# Shaping a nanobody against HypA

HypA is a bacterial maturation factor that helps deliver nickel to hydrogenases. The site considered here is a mostly helical surface, with a hydrophobic patch bordered by charged residues.

The target sequence: MHEVGIAEEIYRVCRQSVEANGGGRLARVRVAVGELSAVEPDLLEFAWRGVVAGGPDESAELVIEWRPAVQVCTNCGHRTGGNHTARGAWLSVCPQCGGLMSIEGGRELDIIDLTIEEGG

The starting nanobody (VHH): QVQLVESGGGLVQAGGSLRLSCAASGYTSSIRAMGWFRQAPGKEREGVAAMTLSGGVTLYADSVKGRFTISRDKGKNTVYLQMDSLKPEDTATYYCAALVRPPGGSSYFQWGQGTQVTVSS

Predicted structure:
Amino acid sequence: MHEVGIAEEIYRVCRQSVEANGGGRLARVRVAVGELSAVEPDLLEFAWRGVVAGGPDESAELVIEWRPAVQVCTNCGHRTGGNHTARGAWLSVCPQCGGLMSIEGGRELDIIDLTIEEGG
Amino acid sequence: QVQLVESGGGLVQAGGSLRLSCAASGYTSSIRAMGWFRQAPGKEREGVAAMTLSGGVTLYADSVKGRFTISRDKGKNTVYLQMDSLKPEDTATYYCAALVRPPGGSSYFQWGQGTQVTVSS
Repeated sequence: MHEVGIAEEIYRVCRQSVEANGGGRLARVRVAVGELSAVEPDLLEFAWRGVVAGGPDESAELVIEWRPAVQVCTNCGHRTGGNHTARGAWLSVCPQCGGLMSIEGGRELDIIDLTIEEGG
Repeated sequence: QVQLVESGGGLVQAGGSLRLSCAASGYTSSIRAMGWFRQAPGKEREGVAAMTLSGGVTLYADSVKGRFTISRDKGKNTVYLQMDSLKPEDTATYYCAALVRPPGGSSYFQWGQGTQVTVSS
């Protein structure tokens, strides 16, 4: 459901951009995908393959830039790394000052750029 | 409806080989891509390999490149995963998946039941 619809929307936007640039073939699109977006990167890539299959852009590459969520102390600004957050341990006490930690980032779902080639 | 049936899983020694098969049936003309995912106990599901049925475009996870090969029978909707140089970390349940685009309908994923691959050291 989620990843297929997202892949379809990404491709629609890419085609609009290709046509606005005078046509051509989509070679690559780069997307930022946040850890908290509820989008599974491997499923999004698989969905992309099916969405572009059989069309003029069948070989177009989807490049996913993973954007982890990080914890940041609300009192002192201390940051903890993004990879400890696989499940459910988000609210913790800051190791530097004892303040409450909050979550930054990880909600991205954005096209970063795309690459267009002359058809051939 | 599309149905996917996997076969070919089993127990194999490290360094060995297995060949998985995924046979699609039902409304197979709506399938745009097929692929393999795997899930080991305590780990998240991950993509392994995928291919388009129309153009032969293939994808592989970095962890399996050079060791696994996805392929298909032309004229049939059967997809294979040749797994060579198997390692204990390849142990997982392997699932076949299809991206299906019915005429006039929304696209969706169809999944197989899974087949177990166990690689002993």

All structures, and the effect of every edit, come from computational prediction rather than measurement. Residues are numbered sequentially along each chain, not by an antibody scheme.

At the start, the nanobody's Phe37, Ala50, Ala97, Leu99 and Phe109 surround HypA's Phe46, while CDR2 hydrogen-bonds to HypA's Glu58. Each variant is built from and compared with the best design so far, called the reference. Edits always belong to the nanobody, and target residues are identified as such.

## Around HypA's Phe46

What do G35M and A97K do together? They are predicted to diminish binding sharply. Gly35 only grazes target Phe46 and Ala97 rests against it, so long replacements may crowd the ring. The variant cannot be docked with confidence, leaving that explanation uncertain.

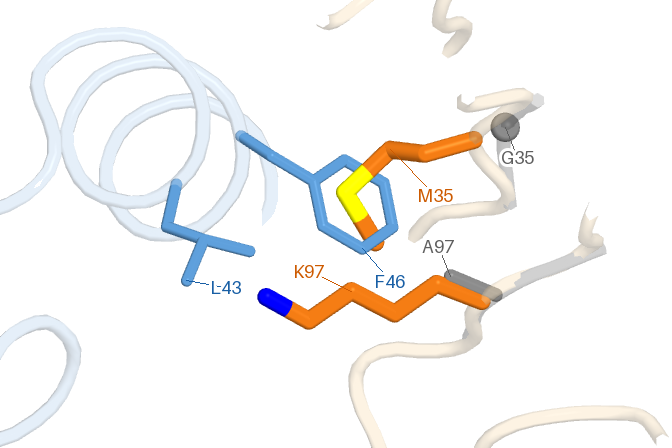
A97K and G35M overlaid on the reference pose near target Leu43 and Phe46, with old side chains gray, new ones orange and target residues blue. In every panel, a dashed line is a polar contact in that particular model; the text follows the consensus of the predictions, so the two can differ.

How about G55N, A97S and L99K? The modelled interface deteriorates, and the nanobody shifts. Leu99 lay against target Phe46, Ala47 and Gly50, whereas Lys99 forms salt bridges with target Asp42 and Glu45, perhaps drawing the loop off its hydrophobic seat. Ser97 still meets target Phe46, and Asn55 makes little contact.

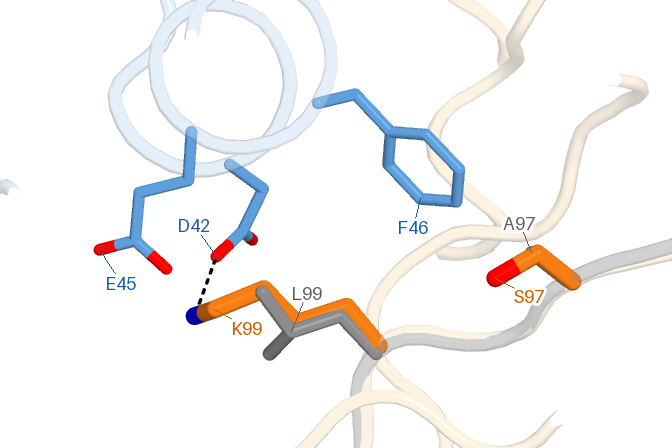
L99K and A97S near target Asp42, Glu45 and Phe46, overlaid in the variant's pose.

## The flanks of the hydrophobic patch

What follows from L59Y and S107A? The pair is predicted to boost binding and becomes the reference. Position 59 trades contact with target Arg49 for target Glu45, while Ala107 gives up serine's hydrogen bond to target Glu8. Tyrosine's broad ring may cover the helix better, but the contacts do not clearly explain the gain.

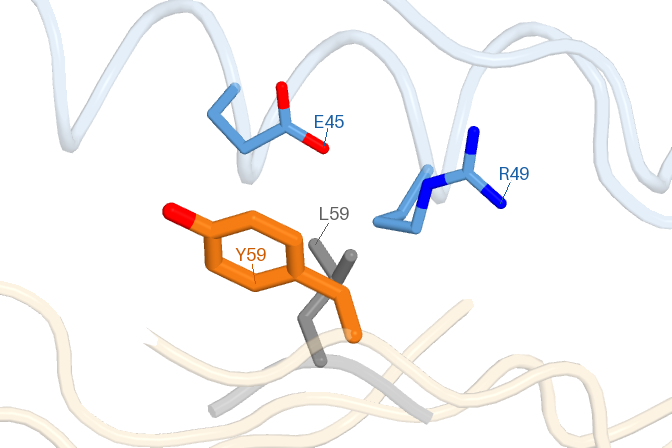
L59Y beside target Glu45 and Arg49.

How do G55D, A107S and F109L fare? They are computed to be strongly unfavorable. In an altered pose, Leu109 and Ser107 both meet target Arg49. Position 55 loses its backbone hydrogen bond to target Glu58 and lands near target Glu40, where the two negative charges probably repel.

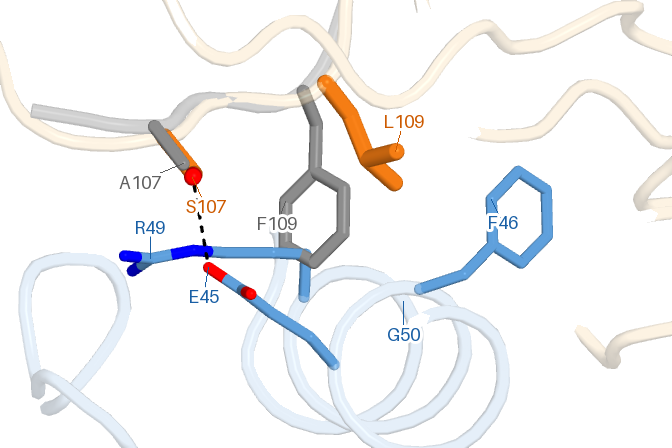
F109L and A107S near target Glu45, Phe46 and Arg49, overlaid in the variant's pose.

What happens with G35F, A50S and Y59E? The modelled interface deteriorates badly, and no reliable pose emerges. Gly35 and Ala50 faced target Phe46, and Tyr59 leaned on target Glu45. Crowding and charge repulsion are both plausible, but cannot be separated.

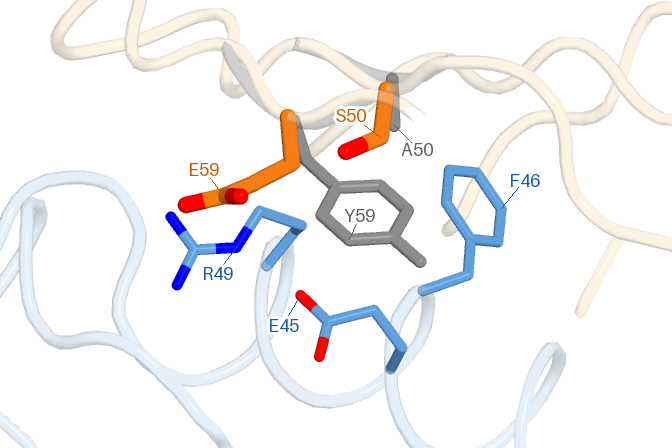
Y59E and A50S overlaid on the reference pose near target Glu45, Phe46 and Arg49.

What about two tryptophans, A50W and A107W? They are predicted to be deleterious. Unlike alanine, Trp107 spreads across target Val4, Glu8, Gly50 and Val51, and Trp50 reaches beyond target Phe46. Yet Ala33, Thr52 and Tyr59 each lose packing, suggesting that the added bulk displaces existing contacts.

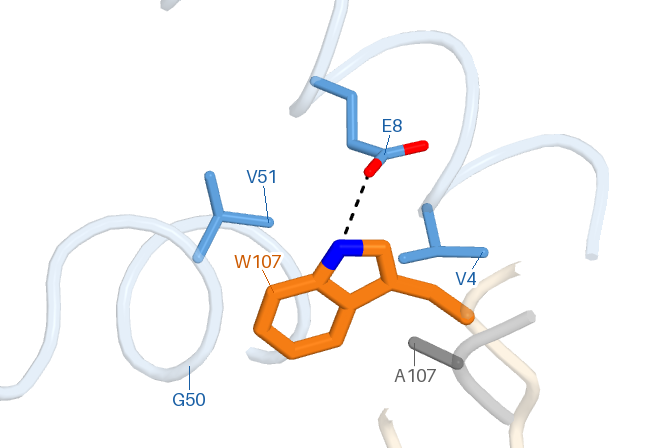
A107W among target Val4, Glu8, Gly50 and Val51.

## The helix end around HypA's Gly50

Do R32Y and S106G make a difference? They are predicted to diminish binding greatly. Tyr32 lies against target Gly50 and Ala53 but lacks arginine's hydrogen bond to the latter's backbone. Position 106 has no lasting contact either way. Arg101 also loses its salt bridge to target Glu8, so CDR3 may be disturbed indirectly.

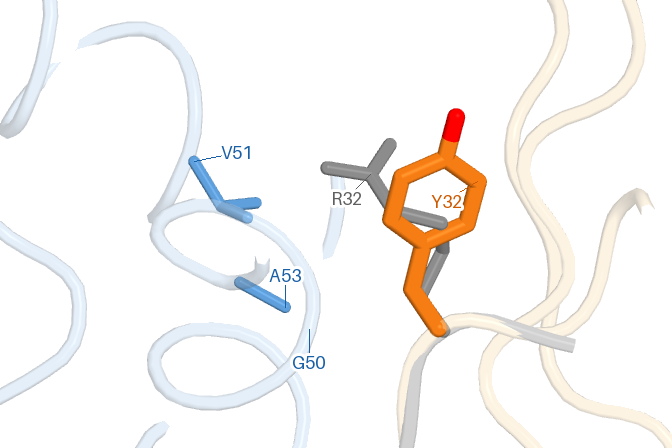
R32Y beside target Gly50, Val51 and Ala53.

What if side chains shrink, with R32T and L99G? The result is computed to be highly unfavorable, with no dependable placement of the nanobody. Glycine removes the side chain that covered target Phe46, Ala47 and Gly50, and threonine probably cannot reach the backbone that Arg32 bonded to.

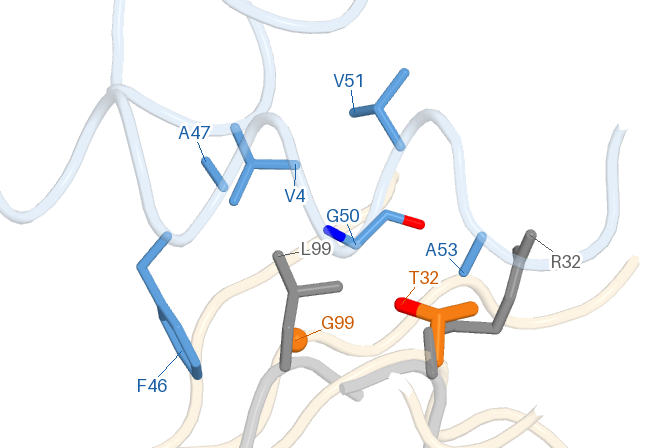
L99G and R32T near target Phe46, Ala47, Gly50 and Ala53.

Where do G55D and L99M lead? The modelled interface deteriorates markedly. Met99 keeps target Phe46 and Gly50 but lets go of target Ala47. Asp55 sits close to target Glu58, and Thr52 loses its hydrogen bond to that glutamate, as might be expected if like charges push CDR2 away.

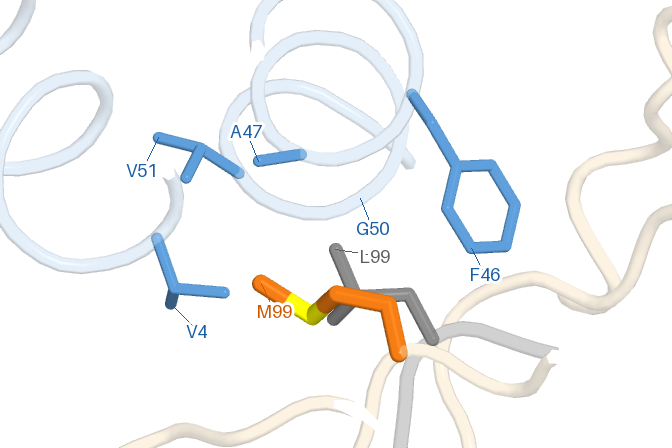
L99M near target Phe46, Ala47 and Gly50.

What comes of G55S, L99F and F109L? The trio is predicted to be beneficial and is carried forward. Phe99 extends leucine's footprint to target Val4 and Val51, while the smaller Leu109 retains target Val4, Leu43 and Phe46. Ser55 hydrogen-bonds to target Glu58, as glycine's backbone did. Relocating the aromatic ring may fill the patch better, though no single edit can take the credit.

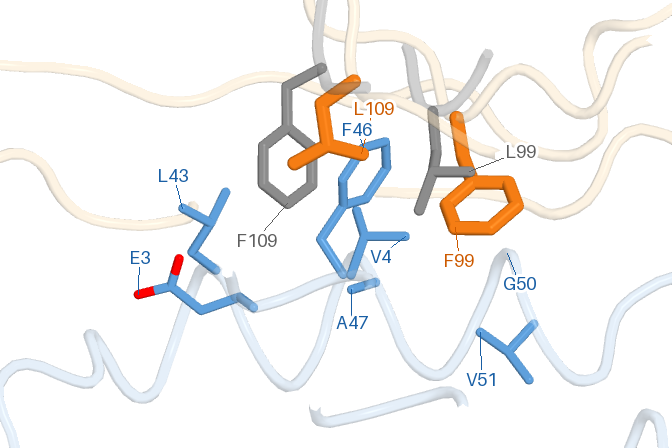
F109L and L99F against target Val4, Leu43, Phe46, Ala47, Gly50 and Val51.

## HypA's Glu58 loop and the neighboring patch

How does the interface respond to R32N and T52W? They are predicted to diminish binding substantially. Thr52 hydrogen-bonded to target Glu58, but Trp52 turns toward target Phe46 and Arg49, and Ser54 and Ser55 lose their bonds to the glutamate too. Asn32 only brushes target Gly50. A large ring seems a poor substitute for this polar network.

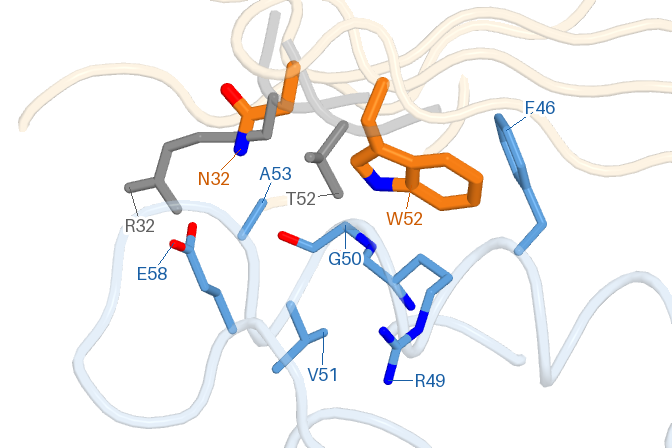
T52W and R32N near target Phe46, Arg49, Gly50 and Glu58.

What is the effect of G35S with L109P? It is computed to be very unfavorable. Ser35 presses closer to target Phe46 than glycine did, while Ala50 loses that ring. Pro109 drops leucine's contacts with target Val4 and Leu43, and its constrained backbone may also distort CDR3.

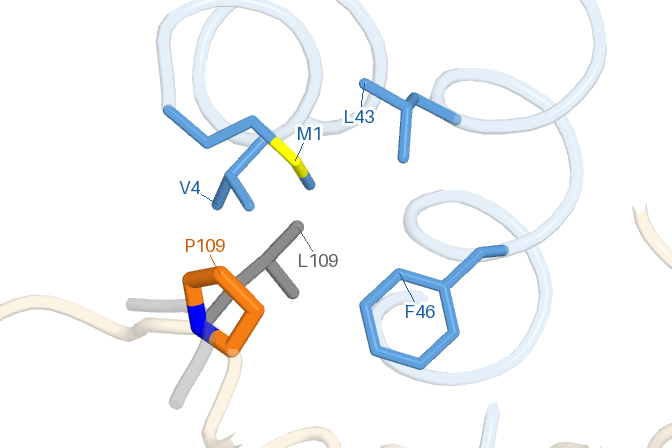
L109P near target Met1, Val4, Leu43 and Phe46.

And S55K with V57S? The modelled interface improves, making this the reference. Lys55 lies along target Glu58 and bonds to it through a backbone hydrogen bond, while Ser57 largely withdraws from it. A positive charge plausibly suits this acidic neighbor, although no salt bridge appears. Elsewhere, Tyr59 moves from target Glu45 to target Arg49, and Arg32 loses its hydrogen bond.

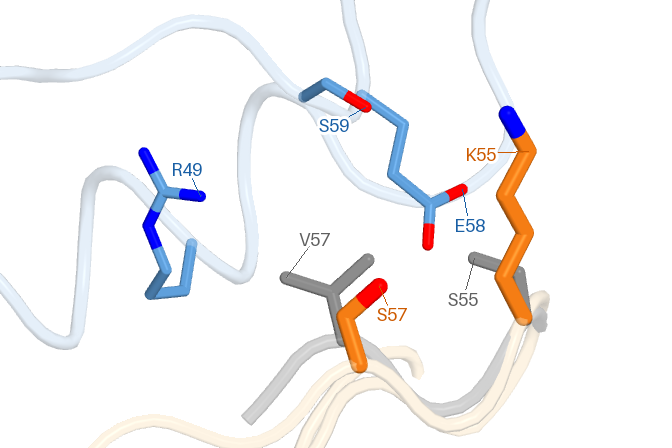
S55K and V57S near target Arg49, Glu58 and Ser59.

## CDR3 and the charged rim

What do Y59R, A97T and F99R bring? They are predicted to be severely deleterious, and no trustworthy pose results. Tyr59 hydrogen-bonded to target Arg49, which could repel an arginine. Arg99 would put charge where phenylalanine covered nonpolar surface, and branched Thr97 may crowd target Phe46.

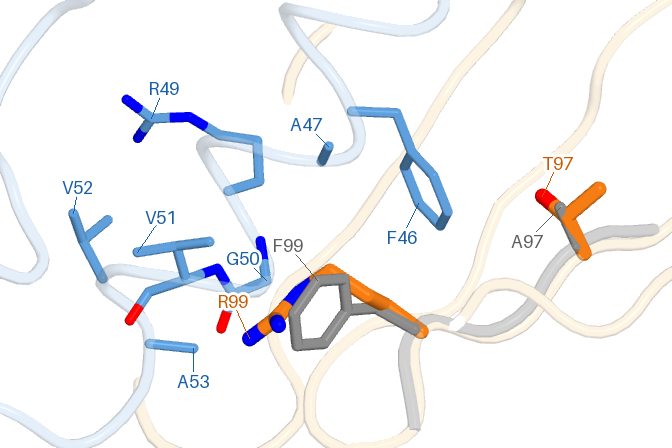
F99R and A97T overlaid on the reference pose near target Phe46, Ala47, Gly50 and Val51.

How do Y59E, Y108K and L109F compare? The modelled interface deteriorates steeply. Glu59 replaces tyrosine's packing against target Arg49 with a salt bridge, but also approaches target Glu45, which may cancel the benefit. Phe109 adds contact with target Ala47, and position 108 stays peripheral.

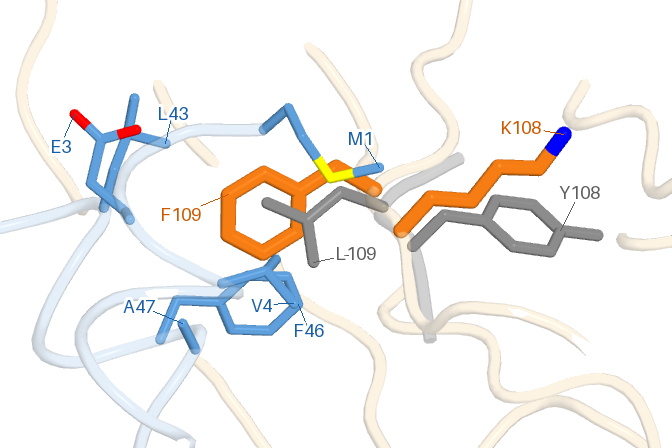
L109F and Y108K near target Val4, Leu43, Phe46 and Ala47.

What changes with R32H and Y108F? The pair is predicted to be neutral, so the reference stays. Before and after, position 32 only skims target Gly50 and Ala53, and position 108 skims target Val4, so there is probably little to gain or lose.

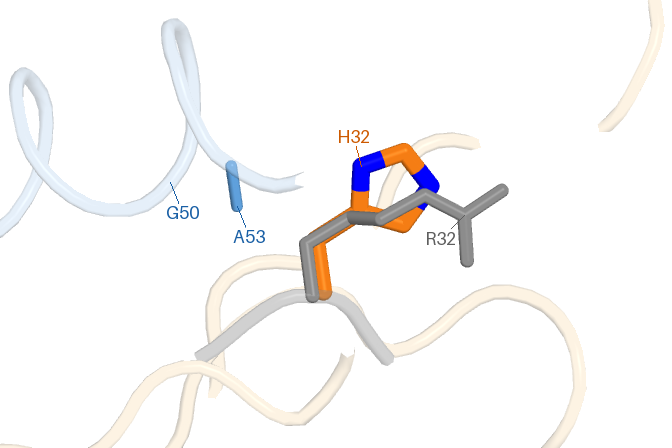
R32H beside target Gly50 and Ala53.

What about F99L with R101N? They are predicted to diminish binding heavily. Asn101 loses arginine's salt bridge to target Glu8, and the nanobody repositions, with Leu99 against target Asp42, Glu45 and Phe46. Leucine held the original pose in earlier references, so the lost salt bridge may matter, though this variant does not isolate it.

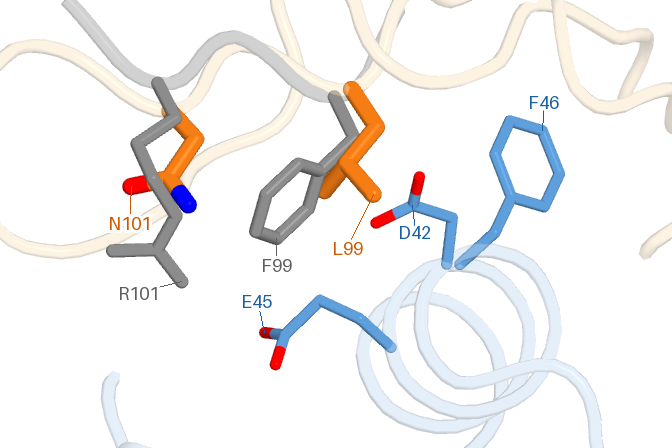
F99L and R101N with target Asp42, Glu45 and Phe46, overlaid in the variant's pose.

## The whole interface

The best design is the reference formed by adding S55K and V57S. It differs from the start by G55K, V57S, L59Y, L99F, S107A and F109L. Its interface is modelled with confidence and computed to be far more favorable than the original.

Its sequence: QVQLVESGGGLVQAGGSLRLSCAASGYTSSIRAMGWFRQAPGKEREGVAAMTLSKGSTYYADSVKGRFTISRDKGKNTVYLQMDSLKPEDTATYYCAAFVRPPGGSAYLQWGQGTQVTVSS

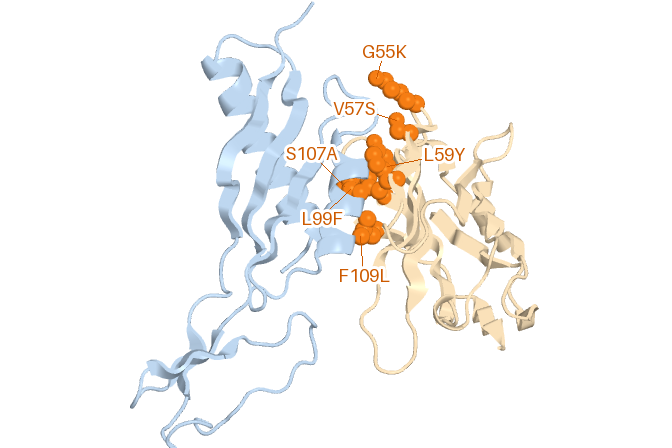
The final complex, with HypA pale blue, the nanobody pale orange and side chains that differ from the start as orange spheres.

The predictions favor a close hydrophobic fit around HypA's Leu43 and Phe46, supplied by the nanobody's Phe37, Leu109 and Trp111, with small residues at 35, 50 and 97 leaving room. An aromatic side chain at 99, paired with leucine at 109, covers target Val4, Ala47, Gly50 and Val51.

Around that core, they favor small hydrogen-bonding side chains at 52 and 54 and lysine at 55 for target Glu58, tyrosine at 59 for target Arg49, and arginines at 45 and 101 for target Glu40 and Glu8 respectively.

They disfavor acidic residues at 55 or 59, charge or glycine at 99, proline at 109, and bulk at 35, 50, 52 or 97. Because the edits come in groups, these preferences are inferences from combinations, and extra contacts alone do not guarantee better predicted binding.